Biochemist: Which surface of the target does the binder cover?

Structural biologist: A patch of strands and loops on CutA1, a divalent ion tolerance protein from Nitratidesulfovibrio. It combines aromatic side chains, exposed backbone and acidic residues.

Biochemist: The target sequence is MAVIVYMTAPNPEEAERIGRILVERRLAACVNVLGSIRSIYHWAGDIQTETETAFIAKTTDALVPALTEAVLQLHPYEVPCVATLPITGGSAAFLGWIDEVTRKEP

The starting design, a helical minibinder, is NEFERLLADAISNPHTLKEDAKQFRAILEAYRRGDYKRAEELLAYMYENSEGKVRRAAAKLQRLLAQ

Computed backbone of the complex, before any changes:
Amino acid sequence: MAVIVYMTAPNPEEAERIGRILVERRLAACVNVLGSIRSIYHWAGDIQTETETAFIAKTTDALVPALTEAVLQLHPYEVPCVATLPITGGSAAFLGWIDEVTRKEP
Amino acid sequence: NEFERLLADAISNPHTLKEDAKQFRAILEAYRRGDYKRAEELLAYMYENSEGKVRRAAAKLQRLLAQ
């Protein structure tokens, strides 16, 4: 089953670096670097507002554990955001492509 | 206590760089073993070499440690 994996990074350079590796290893069919976001969160007793970069991977549910482990190793954050969303439908050719390209060896 | 709680929050937060988390852990470890001079030294280094939220947190932790 195809999934979107939502991720964040401190800047676009890190998002692109991680995304390239995920695609090279065929852990993701593709990665989209969505751009700048404003993140609002509690941190060490205060609310922070900071700029981050959002990016997504399109892959299969079977590959999520391996993709997650790779991101944990590669990511500059101690506890990176890696969250999976199911793709409940879409064009057959596109969904088939995701499955086909991630079945190949890196 | 508040010192330890703020450090624990910073260490486990999904917006903390690994390098900063390492420094926060070293400060917490020094504090827990009673080496307050070392904890103070590490906080001073972090304050001088960090920006933004990390620098502000270092300053707050320095004030808490001085109590």
């Amino acid at each position: 089953m195809a999934v979107i994996v939502y991720m964040t990074a401190p800047n676009p350079e890190e998002a692109e670096r991680i995304g390239r590796i995920l695609v090279e290893r065929r852990l993701a069919a593709c990665v989209n670097v969505l751009g700048s976001i404003r993140s609002i969160y509690h941190w060490a007793g205060d609310i922070q507002t900071e700029t981050e970069t959002a990016f997504i991977a399109k892959t299969t549910d079977a590959l999520v554990p391996a993709l997650t482990e790779a991101v944990l190793q590669l990511h500059p954050y101690e506890v990176p955001c890696v969250a999976t969303l199911p793709i409940t439908g879409g064009s057959a050719a596109f969904l088939g492509w995701i499955d086909e390209v991630t079945r190949k060896e890196p | 206590n508040e010192f330890e709680r703020l450090l624990a929050d910073a260490i486990s937060n999904p917006h903390t760089l690994k390098e900063d988390a390492k420094q926060f852990r070293a400060i917490l470890e020094a504090y827990r073993r009673g080496d307050y001079k070392r904890a103070e030294e590490l906080l001073a280094y972090m304050y001088e070499n960090s920006e933004g939220k990390v620098r502000r947190a270092a300053a707050k932790l320095q004030r808490l440690l001085a109590q």

How do they meet?

Structural biologist: Several binder residues surround the target's Trp43, while a binder loop runs along target residues Pro76 to Val79. All structures here, and the effects of every mutation, are inferred by computation rather than measured.

Biochemist: What does P14F do in that binder loop?

Structural biologist: It is predicted to weaken binding. Pro14 rests on the target's Val79, whereas phenylalanine lies against Pro80 and Cys81. The bulky ring may displace the loop, since the binder's Lys18 also stops touching target Glu78. The starting design remains the incumbent, our best so far.

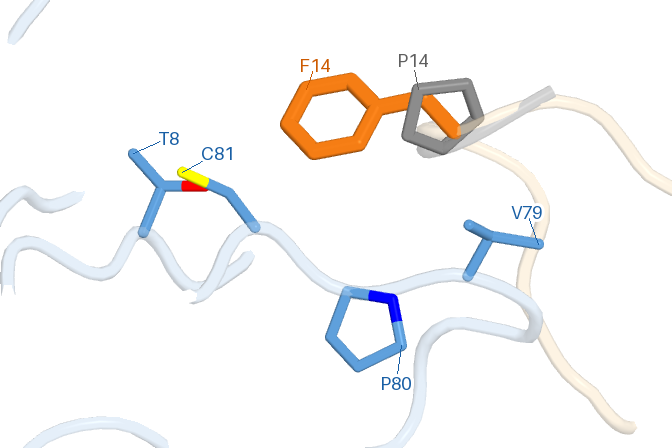
P14F beside Val79, Pro80 and Cys81, with the old side chain gray, the new one orange and target residues blue. These views use one predicted model apiece and draw its polar contacts as dashes; some don't hold up in repeat predictions, and the text doesn't count them.

Biochemist: And L17S/K18A?

Structural biologist: Computed binding goes down sharply. In the incumbent, both residues lie against the target's Pro76 and Tyr77, and Lys18 hydrogen-bonds to the backbone of Leu72, His75 and Pro76. The mutant cannot be placed reliably. Shortening both side chains probably removes an anchor, though their shares cannot be separated.

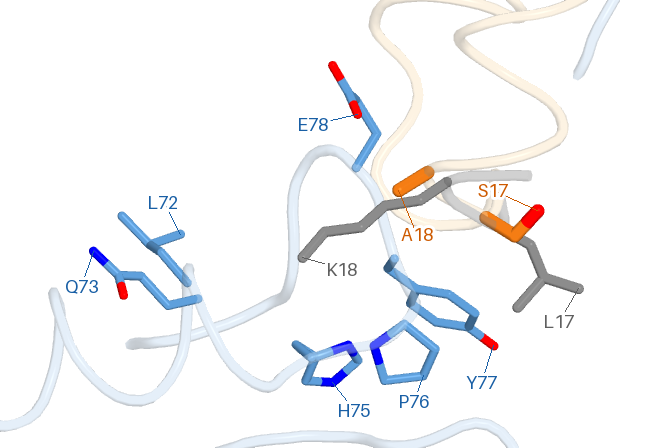
L17S/K18A near target Leu72, His75, Pro76 and Tyr77.

Biochemist: What about N13Q/R56H?

Structural biologist: The mutant ranks about the same, so the incumbent stays. Gln13 still touches the target's Trp43 but lacks asparagine's hydrogen bond to the His42 backbone. In helix 4, His56 loses arginine's bond to target Gln48. Neither bond appears essential.

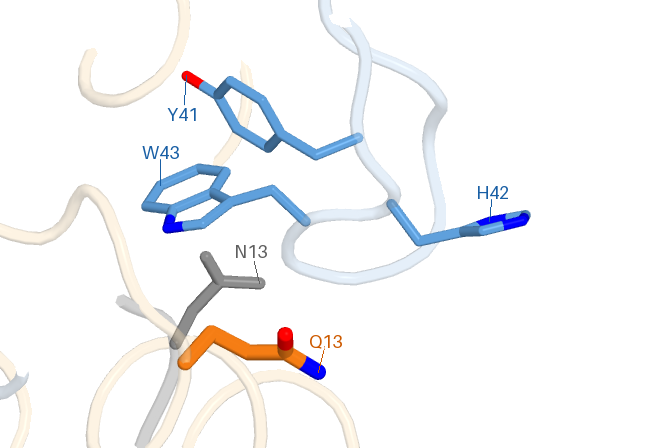
N13Q with target Tyr41, His42 and Trp43.

Biochemist: How does A57V fare, also in helix 4?

Structural biologist: Predicted binding is essentially unchanged. Valine, like alanine, sits against the target's Trp43, and its extra bulk finds no new partner.

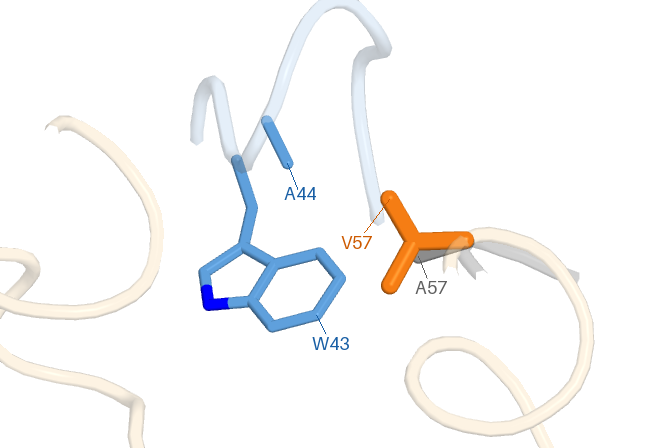
A57V beside target Trp43 and Ala44.

Biochemist: Back in the loop, L17P?

Structural biologist: That mutant is predicted to bind worse. Leucine covers the target's Pro76 and Tyr77, but proline reaches only Tyr77. It probably buries less hydrophobic surface and may also constrain the loop.

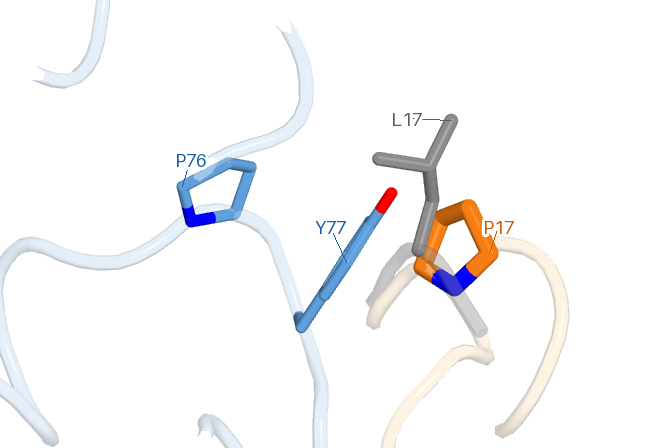
L17P with target Pro76 and Tyr77.

Biochemist: What happens with A10L/H15N?

Structural biologist: The ranking hardly moves. In helix 1, Leu10 adds the target's Ala44 to alanine's contact with Trp43. Asn15 keeps histidine's contact with target Tyr41 and hydrogen-bonds to Glu52. Other bonds form too, but the binder's Thr16, Phe24 and Val54 lose their interactions with Trp43, so gains and losses may cancel.

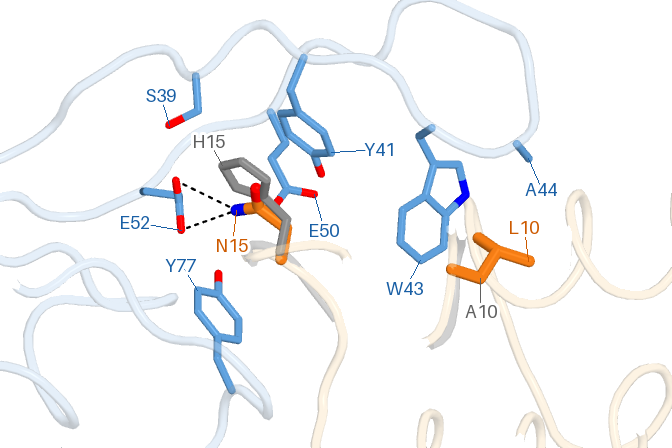
A10L/H15N among target Tyr41, Trp43, Ala44 and Glu52.

Biochemist: And K60Y, in helix 4?

Structural biologist: Computed binding stays about level. Lysine's salt bridge with the target's Asp46 disappears, and tyrosine makes no lasting contact. The bridge seems to add little, as is common for charge pairs exposed to water.

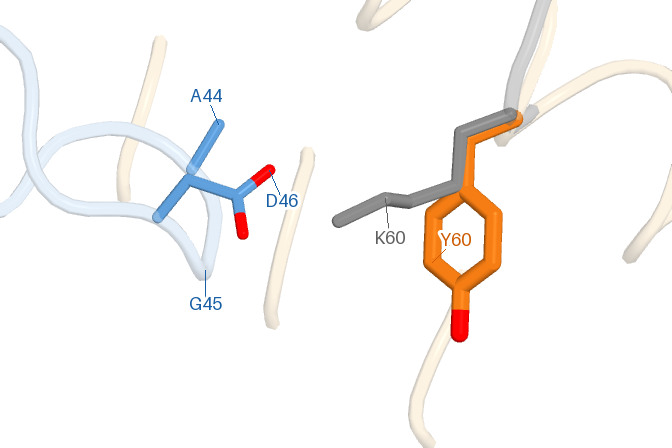
K60Y near target Ala44, Gly45 and Asp46.

Biochemist: What does T16K do in the loop?

Structural biologist: It is predicted to bind more weakly. The backbone hydrogen bond to the target's Glu78 survives, but threonine's hydrogen bond to Trp43 gives way to simple packing. The binder's Val54 also leaves Trp43, suggesting that the long lysine disturbs the fit.

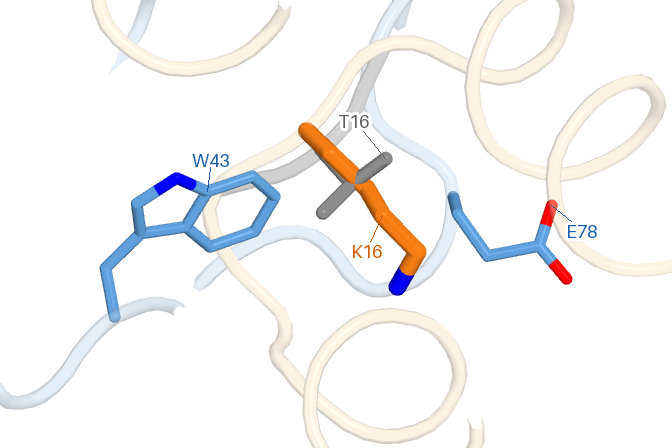
T16K with target Trp43 and Glu78.

Biochemist: How about L6F, in helix 1?

Structural biologist: This mutant ranks lower. Leucine sits against the target's Ala44, while phenylalanine only grazes it. In this setting the rigid ring seems to fit less well.

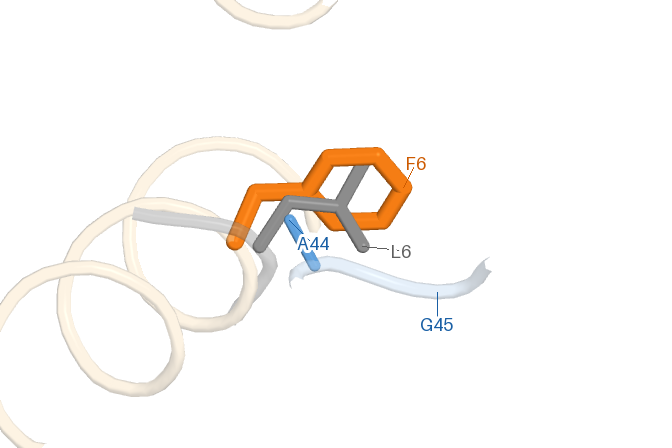
L6F beside target Ala44 and Gly45.

Biochemist: And T16H?

Structural biologist: Computed binding goes down. Histidine touches the target's Trp43 and Glu78 and keeps the backbone bond, but again the threonine hydrogen bond and the binder's Val54 contact with Trp43 are lost. The site appears to suit a small polar side chain.

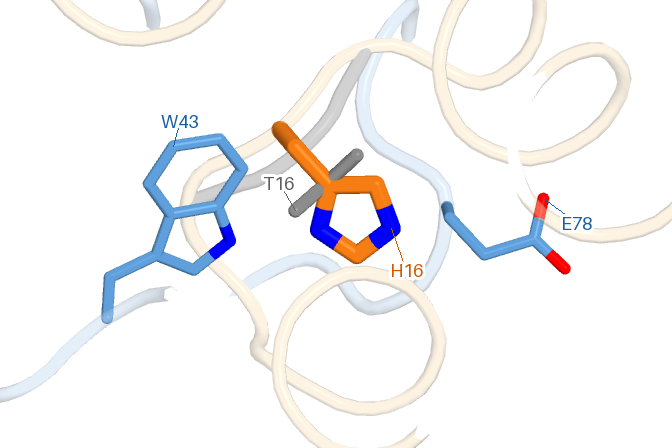
T16H with target Trp43 and Glu78.

Biochemist: What about A57L?

Structural biologist: It is predicted to bind more tightly and becomes the incumbent. Leucine keeps alanine's contact with the target's Trp43 and also reaches Ala44, which valine does not. That extra hydrophobic reach probably explains the gain.

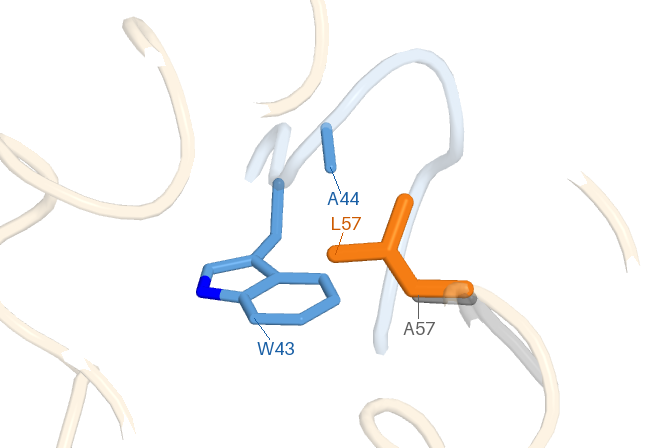
A57L beside target Trp43 and Ala44.

Biochemist: On that background, K53R in helix 4?

Structural biologist: The mutant is predicted to bind worse. Arginine preserves lysine's hydrogen bond to the target's Tyr41 and its packing against Trp43 and Gln48. However, the salt bridge that Lys53 makes with Glu50 in this incumbent is gone, and neighboring Val54 loses Trp43. Shape evidently matters here as well as charge.

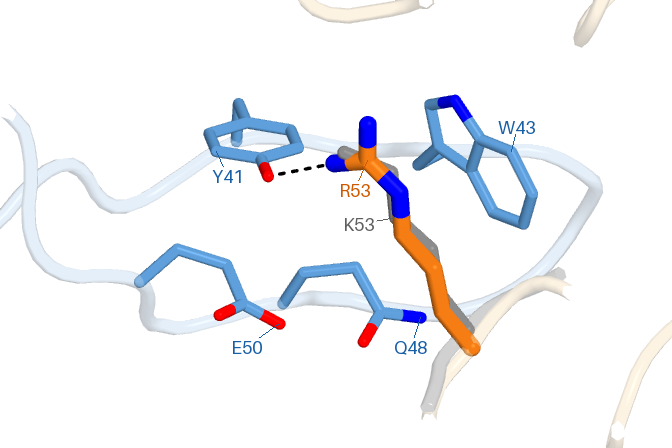
K53R among target Tyr41, Trp43, Gln48 and Glu50.

Biochemist: And L6F/H15F?

Structural biologist: The pair is predicted to strengthen binding, and both join A57L in the incumbent. Phe6 now touches the target's Gly45 as well as Ala44. Phe15 extends histidine's Tyr41 contact to Glu52, plausibly covering the strand surface more fully, and the binder's Lys60 gains a hydrogen bond to the Ala44 backbone. L6F alone ranks lower in the starting design, but H15F is never tested alone and Leu57 is now present, so neither mutation can take the credit.

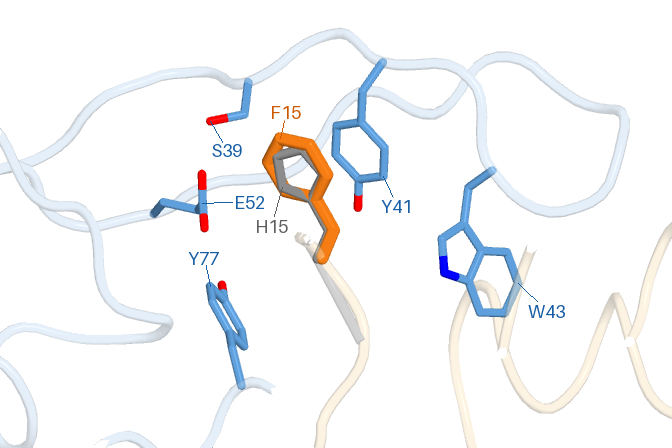
H15F among target Ser39, Tyr41 and Glu52.

Biochemist: What does T16R/L17I do?

Structural biologist: It ranks far lower. Arg16 gains a salt bridge with the target's Glu78 but loses the hydrogen bond to Trp43, and the binder's Ala21 leaves Glu78. Ile17 keeps leucine's partners, Pro76 and Tyr77. The result fits the other bulky replacements of Thr16, although isoleucine may contribute.

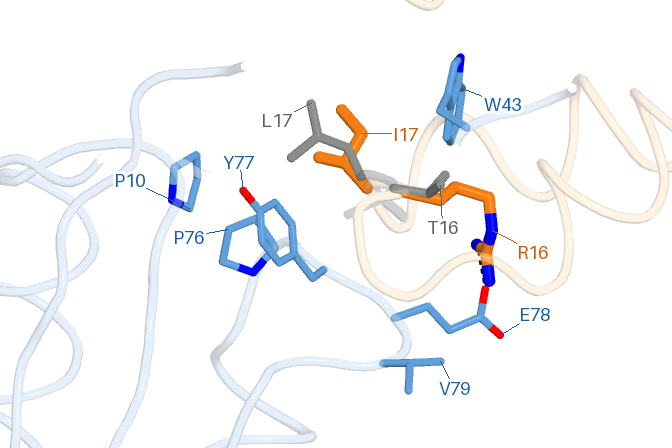
T16R/L17I near target Trp43, Pro76, Tyr77 and Glu78.

Biochemist: And P14G?

Structural biologist: Computed binding goes up, and this mutant takes over as incumbent. Proline by now only brushes the target's Tyr77 and Val79, as does glycine, so contacts do not explain the gain. Perhaps glycine lets the loop settle in a way that proline and phenylalanine cannot.

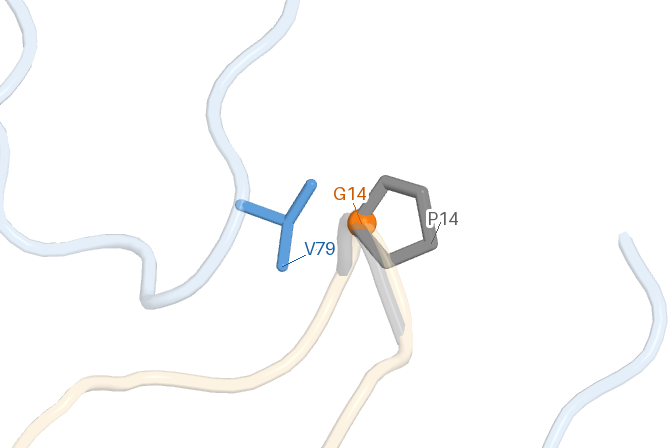
P14G beside target Val79.

Biochemist: What about A10R?

Structural biologist: It is predicted to bind much more weakly. Arginine keeps alanine's contact with the target's Trp43 and adds Ala44, but the binder's Asp9 loses its hold on Ala44, and Phe6 leaves Gly45. Leucine is tolerated here alongside H15N, so arginine's length and charge may be what unseats helix 1.

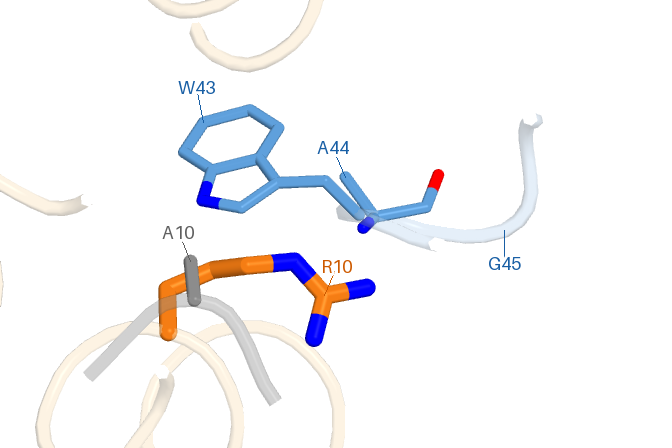
A10R near target Trp43, Ala44 and Gly45.

Biochemist: Which design is best overall?

Structural biologist: The one carrying L6F/P14G/H15F/A57L, which ranks far higher than the start and has a confidently predicted interface. Its sequence is NEFERFLADAISNGFTLKEDAKQFRAILEAYRRGDYKRAEELLAYMYENSEGKVRRLAAKLQRLLAQ

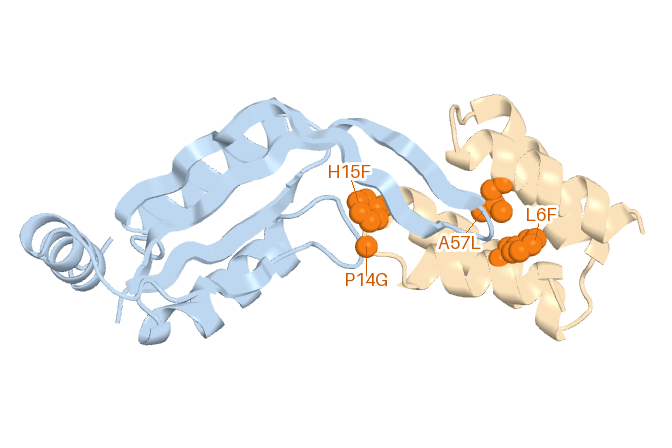
The final complex, with the target pale blue, the binder pale orange and side chains that differ from the start as orange spheres.

Biochemist: So what does this target want from a binder?

Structural biologist: The predictions favor hydrophobic cover around the target's Trp43 and Ala44, from binder Ala10, Phe24, Val54 and a leucine at 57. They favor phenylalanines at binder positions 6 and 15 as a pair, facing the target's Ala44 and Tyr41 respectively, and lysine at 53 beside Tyr41.

In and just after the binder loop, they favor flexible glycine at 14, small polar threonine at 16, leucine at 17 against the target's Pro76 and Tyr77, and lysine at 18 bonding to the target backbone. The polar contacts of binder positions 13, 56 and 60 appear more forgiving.

The changes predicted to be costly are bulk at 14 or 16, proline at 17, trimming 17 and 18 together, and arginine at 10 or 53.